# Fitting a nanobody to a surface of acids, rings and loops

The site on this target, a secreted protein, poses a mixed chemical problem. Acidic side chains, which are costly to strip of water, lie among aromatic and aliphatic groups and stretches of loop backbone. A binder has to cover the nonpolar patches without leaving the polar groups short of partners.

Target sequence: MTGSGPPLLFLDVDGPLIPFGAPPPAGYPTYPGPGSGPSGNPLVARVDPALGRRLLGLPCELVWATTWLADANDCLSPRLGLPQLPYVDWPVVDGTKGDGQLHWKTRTLVARAAGRAFAWVDDEISPADRRWVDAHSPGPALLHRVDPRVGLTEADFTALDAWLRTV

Starting nanobody (VHH): EVQLQESGGGLVQAGGSLRLSCAASGRTLIIYIMGWFRQAPGKEREFVAEIRWSNGRTYYADSVKGRFTISRDNAKNTVYLQMNSLKPEDTAVYYCAARRQARYNYEYWGQGTQVTVSS

Predicted structure:
């Protein structure tokens, strides 16, 4: 019989790690680190490498929950000093029938957690997602919305750490 | 992989409007950024607009901003380019394209549809 693992943290890329939208007056900072190369996405330069240490310090199992899929491990994990992480492989469907009240990730993430406690860090979380997860997740869940204009901050890490230690 | 088929091109007078469609099929479209490009005779292919399938976020070339609108219909797996206030300079073959978020370059292309704007 396998025991339960630590809580999961489902991490999006665009927003939490790559801020966008309304830049500060001096523009979005860029950081030295592995580049994407000529064919890669230049916005990787916006990713602060120091976020990796903070992410690794959280008491959880990190999982990429992003449209980047496995590319997050090629492009972002080395810059952040993260190991190769598991990633959510989203369902194959005819068309994008993710419309309606819920974010297109929501049902898949609850199923992927399979009753383990989990946090979901994303810029696109709504009250409808919170209500649905409250009603359908067998285990505890934290839906932690990040402002995409800023990305992950120290306040976010403090809140995530506090919650992850309660479960 | 993604397969793309454009339609809706044609002949239109300056100042008129036209809507192009791009039917997309293949794997999960949610992971793609969809784009429109155009190429006039003797010129390099140029970017027109793009839309991220997952959340509808758009970006436009300066030359079409305010006149063209890119959109998508999740139920029909279709991307649209609404072109208003057309000018003779908009005459080109218009191509639908798709790329992954991690890539700068577009990997998948349709066959193109001709748009001709007469004065």
């Amino acid at each position: 019989m396998t025991g339960s693992g630590p809580p999961l943290l489902f991490l999006d890329v665009d927003g939490p790690l790559i801020p966008f939208g309304a830049p500060p007056p001096a523009g979005y900072p860029t950081y030295p680190g592995p580049g994407s190369g000529p064919s890669g996405n230049p916005l990787v330069a916006r990713v602060d490498p120091a976020l990796g240490r903070r992410l690794l310090g959280l008491p959880c199992e990190l999982v990429w929950a992003t449209t980047w899929l496995a590319d997050a491990n090629d492009c972002l994990s080395p810059r952040l000093g993260l190991p190769q992480l598991p990633y959510v492989d989203w369902p194959v469907v005819d068309g994008t029938k993710g419309d309606g009240q819920l974010h297109w990730k929501t049902r898949t993430l609850v199923a992927r957690a399979a009753g383990r406690a989990f946090a979901w860090v994303d810029d696109e979380i709504s009250p409808a997602d919170r209500r649905w997860v409250d009603a359908h997740s067998p285990g505890p869940a934290l839906l932690h919305r990040v402002d995409p204009r800023v990305g992950l901050t120290e306040a976010d890490f403090t809140a995530l750490d506090a919650w992850l230690r309660t479960v | 992989e993604v397969q793309l088929q454009e339609s809706g091109g044609g002949l239109v007078q300056a100042g008129g409007s036209l809507r192009l469609s791009c039917a997309a099929s293949g794997r999960t479209l949610i992971i793609y950024i969809m784009g429109w490009f155009r190429q006039a005779p003797g010129k390099e292919r140029e970017f027109v607009a793009e839309i991220r399938w997952s959340n509808g976020r758009t970006y436009y070339a300066d030359s079409v901003k305010g006149r063209f609108t890119i959109s998508r219909d999740n139920a029909k797996n279709t991307v649209y380019l609404q072109m208003n206030s057309l000018k003779p300079e908009d005459t080109a073959v218009y191509y639908c394209a798709a790329r992954r978020q991690a890539r700068y370059n577009y990997e998948y292309w349709g066959q193109g549809t001709q748009v001709t704007v007469s004065s």

All structures and changes in binding described here come from calculation, not experiment. Residues are numbered sequentially along each chain, without an antibody numbering scheme.

In the starting model, the binder's CDR1 lies against target Thr67, Leu69, Val92 and Trp104. CDR2 reaches target Asp14, Phe20, Trp104 and Glu124, while CDR3 follows the target loop from Ser39 to Pro42 and meets Asp14, Trp68 and Asp71. Each candidate is made from, and compared with, the best design so far, called the reference.

## CDR3 and its neighboring loops

What does I31K/Y104W do to the starting design?

Prediction: This candidate is expected to be a weaker binder. In CDR1, Ile31 rests against target Thr67 and Leu69, whereas lysine keeps only Leu69. In CDR3, tryptophan reproduces the tyrosine's contacts with target Ser39 and Pro42. Elsewhere, binder Asn55 loses its hydrogen bond to target Glu124, and binder Asn74 gains one to target Asp94. A charge beside a nonpolar patch may be the cost, but neither replacement is tested alone.

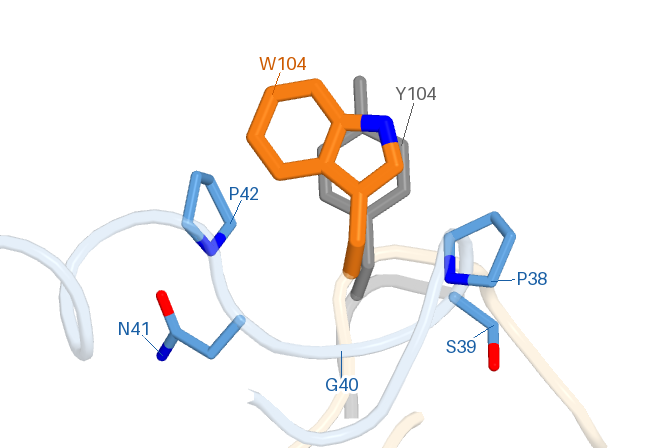
Y104W beside target Pro38 to Pro42, with the old side chain in gray, the new one in orange and target residues in blue. Only one of the repeated predictions is pictured each time, with dashes for its possible hydrogen bonds; only those that persist from model to model count as bonds in the text.

How does the CDR3 pair R103Y/Y104R fare?

Prediction: The pair is favored by the calculation and becomes the reference. Binder Arg103 only grazes target Ser39 and Asn41, while its tyrosine replacement lies against target Asp71. Binder Arg104 preserves the backbone hydrogen bond with target Ser39 and the packing against Ser39 and Pro42, and adds a hydrogen bond to the backbone of target Gly40. Either new contact could contribute.

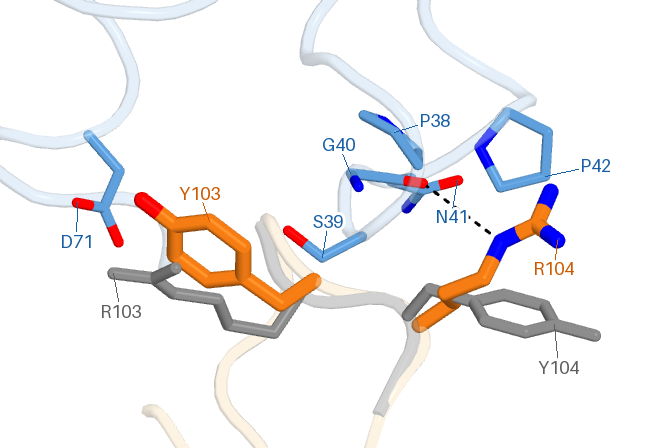
R103Y/Y104R with target Pro38 to Pro42 and Asp71.

What follows from R27F/I31L in CDR1?

Prediction: The candidate is predicted to bind worse. Binder Arg27 forms a salt bridge with target Asp89, and phenylalanine finds no lasting contact in its place. Leu31 still touches target Thr67 and Leu69, and binder Tyr103 gains a hydrogen bond to target Asp71. The lost charge pair is a plausible cause, although leucine's different branching may also matter.

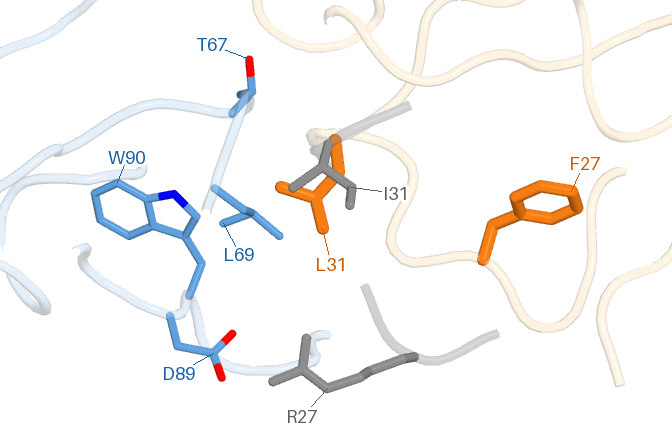
R27F/I31L with target Thr67, Leu69, Asp89 and Trp90.

How does the interface respond to T28L/A102W?

Prediction: The pair is predicted to be strongly deleterious, and the nanobody cannot be placed reliably. In the reference, CDR1's Thr28 only brushes target Trp90 to Val92. CDR3's Ala102 fits against target Trp68 and Asp71 while its backbone hydrogen-bonds to that of target Asn41. A space suited to a methyl group may be too small for an indole.

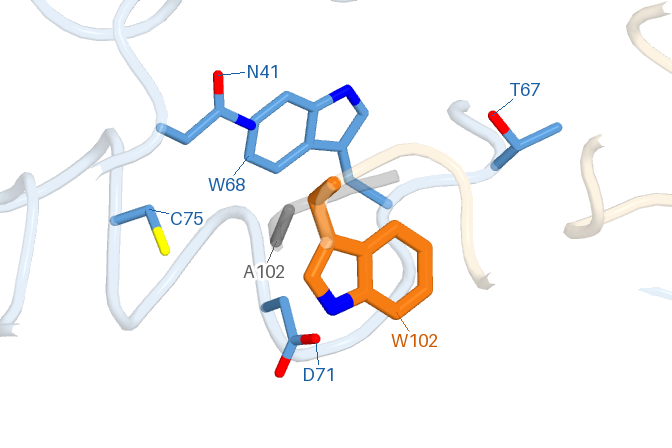
A102W among target Asn41, Thr67, Trp68, Asp71 and Cys75.

What is the effect of R52Y/R104K, in CDR2 and CDR3?

Prediction: This candidate is expected to be a stronger binder, and both replacements are carried forward. Binder Arg52 gives up a salt bridge with target Asp14 for a tyrosine that merely skims target Leu43. Binder Lys104 keeps the backbone bond with target Ser39 and donates a hydrogen bond to the backbone of Pro38, losing the arginine's contacts with Gly40 and Pro42. The bond between binder Asn55 and target Glu124 also disappears. These contacts do not readily explain the gain.

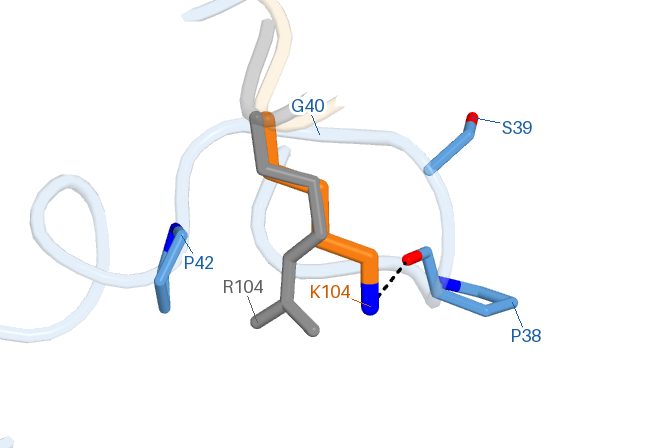
R104K beside target Pro38, Ser39, Gly40 and Pro42.

How does A102Y/K104S compare with this new reference?

Prediction: It is strongly disfavored by the calculation, which finds no dependable binding mode. Tyrosine puts a ring where binder Ala102 meets target Trp68 and Asp71, and serine is probably too short to make the lysine's bond to target Pro38. Crowding at position 102 would fit the tryptophan result too.

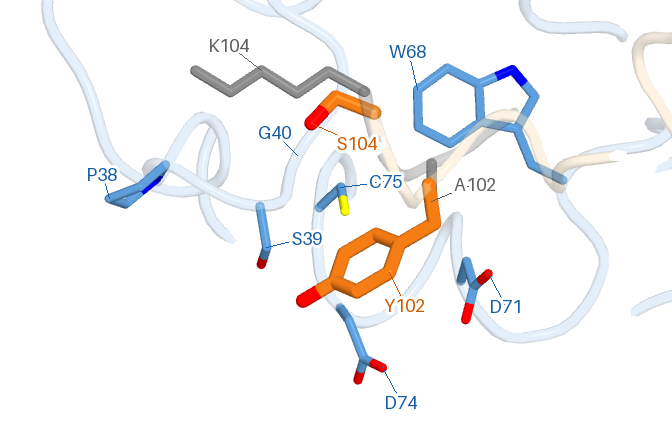
A102Y/K104S with target Pro38 to Gly40, Trp68, Asp71, Asp74 and Cys75.

## Around the target's nonpolar patches

What happens with R57G/R100G?

Prediction: The candidate is expected to be a much weaker binder, with no trustworthy model of the complex. In the reference, CDR2's Arg57 lies against target Phe20, and CDR3's Arg100 forms a salt bridge with Asp71 on a target helix. Glycine removes both side chains and may loosen both loops, so the loss cannot be assigned to one position.

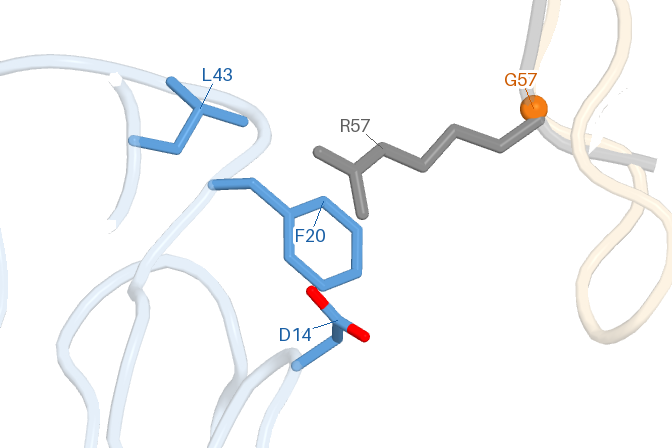
R57G overlaid on the reference pose, with target Asp14, Phe20 and Leu43.

Where does I30F/A102F stand?

Prediction: It is predicted to bind far worse, and its placement is uncertain. CDR1's Ile30 normally packs against target Trp104, where a flat ring may fit differently from a branched chain. Phenylalanine is also another bulky substitute for binder Ala102, which supports the crowding explanation without isolating it.

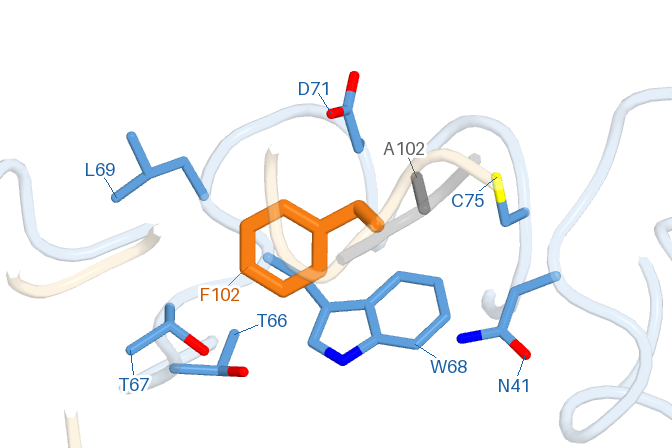
A102F overlaid on the reference pose, with target Asn41, Thr66 to Leu69, Asp71 and Cys75.

What does I30S/I31L do within CDR1?

Prediction: The pair is predicted to be highly deleterious, and no reliable complex emerges. The two isoleucines cover target Trp104, Thr67 and Leu69. A small, polar serine would offer the target's indole little surface. I31L appears earlier with a milder loss, which casts suspicion on I30S, though the backgrounds differ.

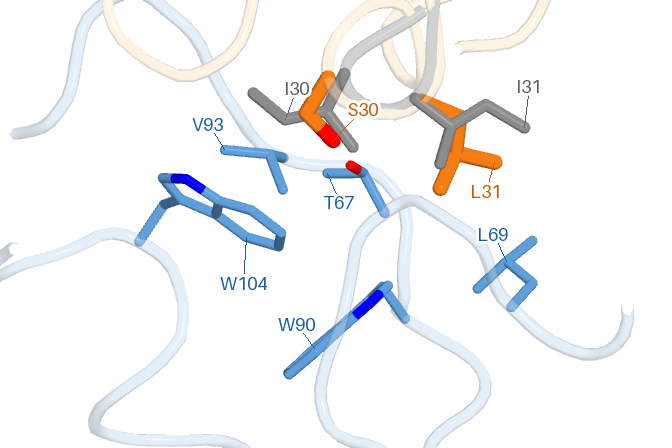
I30S/I31L overlaid on the reference pose, with target Thr67, Leu69, Trp90, Val93 and Trp104.

How does I31V/R57G fare?

Prediction: It is heavily disfavored by the calculation. Binder Val31 retains the contacts with target Thr67 and Leu69, but Gly57 loses the one with target Phe20. New links from binder Arg27 to target Asp89 and from binder Thr28 to target Trp90 do not compensate. Both candidates carrying R57G fall far, suggesting that this side chain matters, although the smaller valine may share the blame.

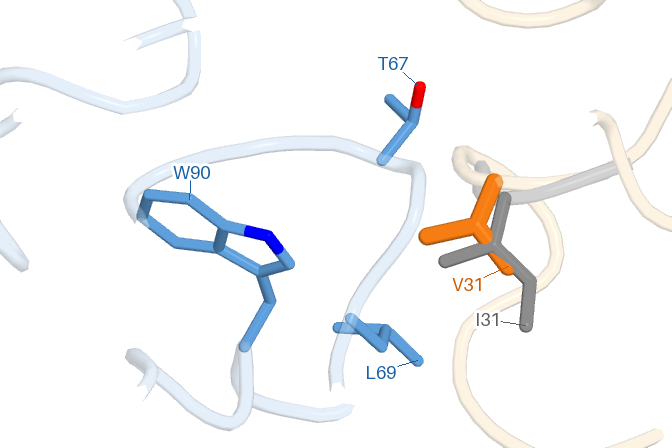
I31V beside target Thr67, Leu69 and Trp90.

## Target Asp14, Asp71 and the Ser39 loop

What comes of R100K/K104E in CDR3?

Prediction: The candidate is predicted to bind worse. Binder Lys100 maintains the salt bridge with target Asp71. Glu104 keeps the backbone bond with target Ser39, but shifts its packing to Pro42 and loses the hydrogen bond to Pro38. A carboxylate cannot donate to a backbone carbonyl as lysine can, which may account for the decline.

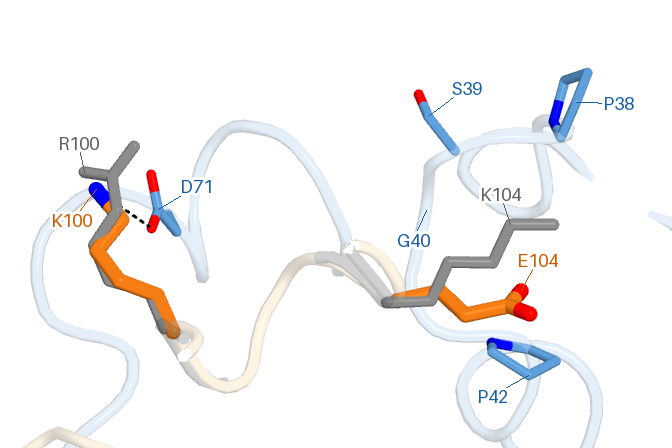
R100K/K104E with target Pro38, Ser39, Gly40, Pro42 and Asp71.

What is the outcome of R57S/Q101E?

Prediction: This is expected to be a far weaker binder, and its position on the target is unresolved. In the reference, CDR3's Gln101 hydrogen-bonds to target Asp14, makes a backbone hydrogen bond to target Asn41 and rests on target Trp68. Glutamate would bring a negative charge beside Asp14, while serine would remove most of the binder side chain that covers target Phe20. Either could be costly.

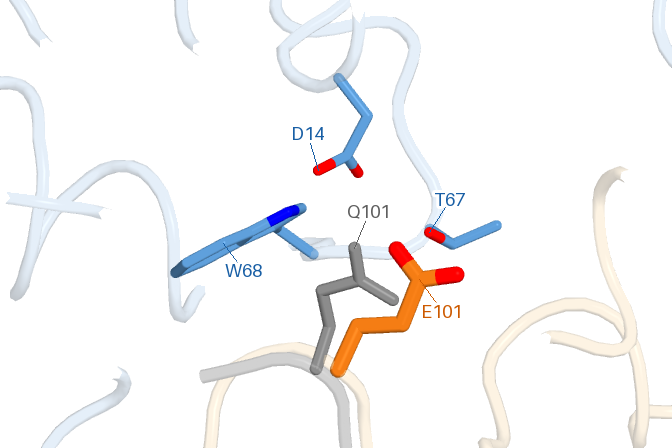
Q101E overlaid on the reference pose, with target Asp14, Thr67 and Trp68.

What happens with Q101E/Y103R?

Prediction: The pair is predicted to be roughly neutral, and the reference stays. Binder Glu101 sits near the like charge of target Asp14, but keeps its Asn41 and Trp68 contacts and adds hydrogen bonds to target Thr67 and Trp68. Binder Arg100 gains a bond to the backbone of target Trp68, while Arg103, like the tyrosine, touches the target only lightly. The new bonds may offset the repulsion. This points toward R57S in the preceding loss, unless Y103R is compensating here.

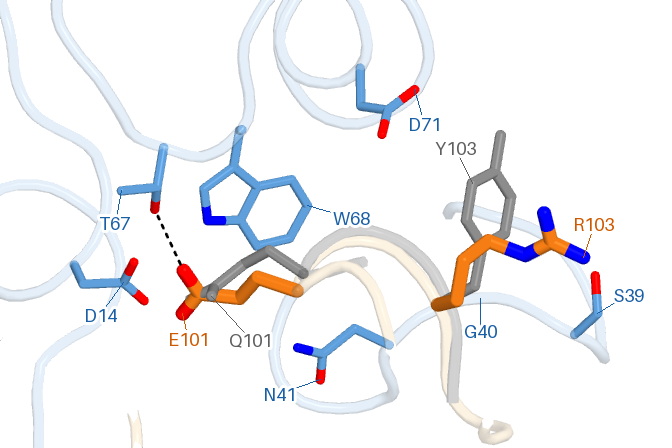
Q101E/Y103R with target Asp14, Ser39 to Asn41, Thr67, Trp68 and Asp71.

## The CDR3 edge at position 103

How does I30S/Y103F compare?

Prediction: It is predicted to bind much worse, leaving no credible bound structure. Phenylalanine removes only a hydroxyl from binder Tyr103, which makes glancing contacts in the reference. Serine removes the branched hydrocarbon that meets target Trp104. Since both candidates with I30S fall sharply, it is the likelier cause.

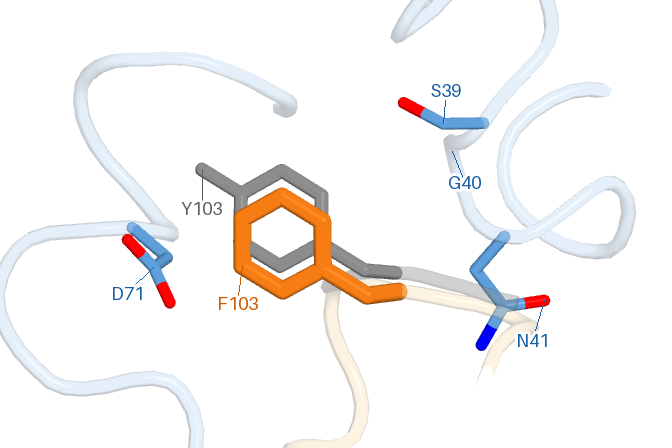
Y103F near target Ser39, Gly40, Asn41 and Asp71.

What does R57Y/Y103N do?

Prediction: The pair is disfavored by the calculation. Binder Tyr57 still lies against target Phe20, Asn103 just brushes target Ser39, and Lys104 gains packing against target Gly40 and Pro42. The contacts offer no clear explanation, though losing arginine's positive charge at an acidic site might contribute.

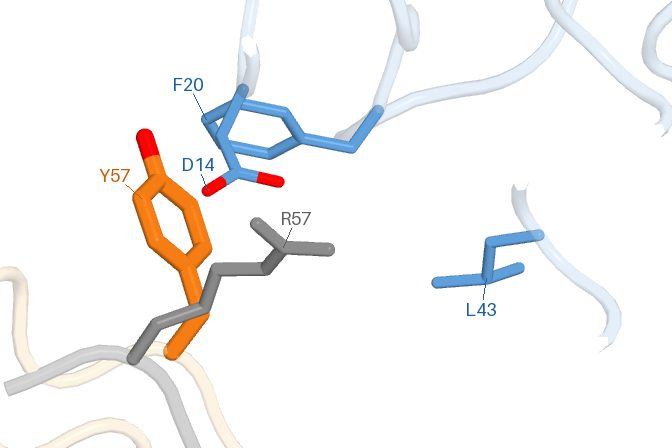
R57Y with target Asp14, Phe20 and Leu43.

How does Y103R/K104Y fare?

Prediction: It is predicted to be deleterious, so the reference is retained. These replacements restore the starting CDR3. Binder Arg103 makes only faint contact, and Tyr104 keeps the backbone bond with target Ser39 and packs against Ser39 and Pro42, but lacks the bond to target Pro38. This fits a preference for a flexible, positively charged donor at binder position 104, without excluding a role for Tyr103.

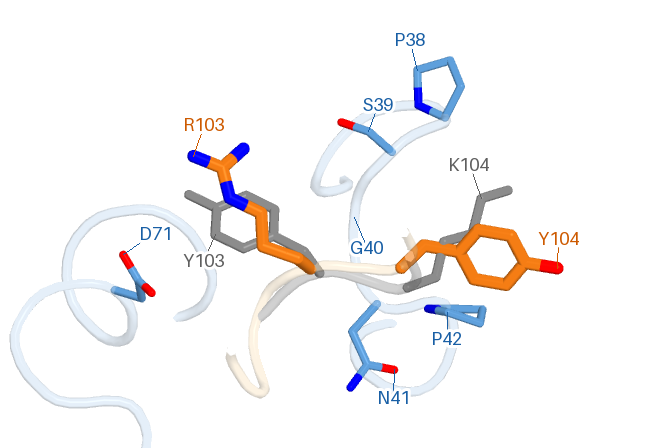
Y103R/K104Y with target Pro38 to Pro42 and Asp71.

## The whole interface

The best design overall carries R52Y/R103Y/Y104K. It is predicted to bind better than the starting nanobody, with moderate confidence in the modelled interface.

Final sequence: EVQLQESGGGLVQAGGSLRLSCAASGRTLIIYIMGWFRQAPGKEREFVAEIYWSNGRTYYADSVKGRFTISRDNAKNTVYLQMNSLKPEDTAVYYCAARRQAYKNYEYWGQGTQVTVSS

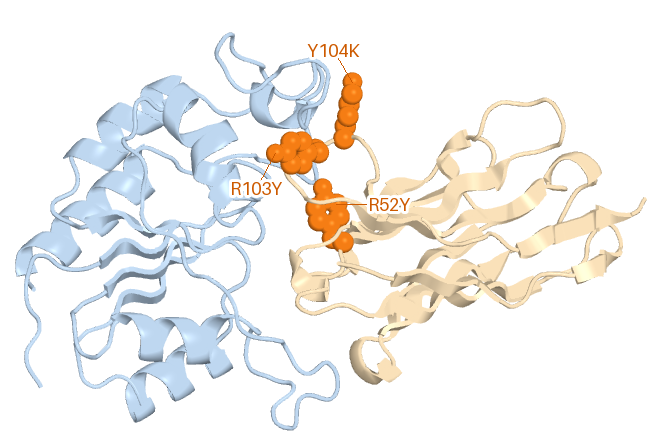
The final complex, with the target in pale blue, the binder in pale orange and the side chains of R52Y/R103Y/Y104K as orange spheres.

The predictions favor a CDR3 whose backbone pairs with target Ser39 and Asn41. Along it, they favor a positive residue at 100 for target Asp71, a hydrogen-bonding side chain at 101, a small alanine at 102 against target Trp68, and tyrosine at 103 together with lysine or arginine at 104, which reaches the target's loop backbone. In the other loops, they favor keeping Ile30 against target Trp104, Ile31 against target Thr67 and Leu69, and Arg57 against target Phe20. The salt bridge from binder position 52 appears dispensable.

The binder changes to avoid are aromatic rings at 102, serine at 30, and glycine or serine at 57, all of which accompany large predicted losses. Because every candidate carries two replacements, these preferences for single positions remain inferences.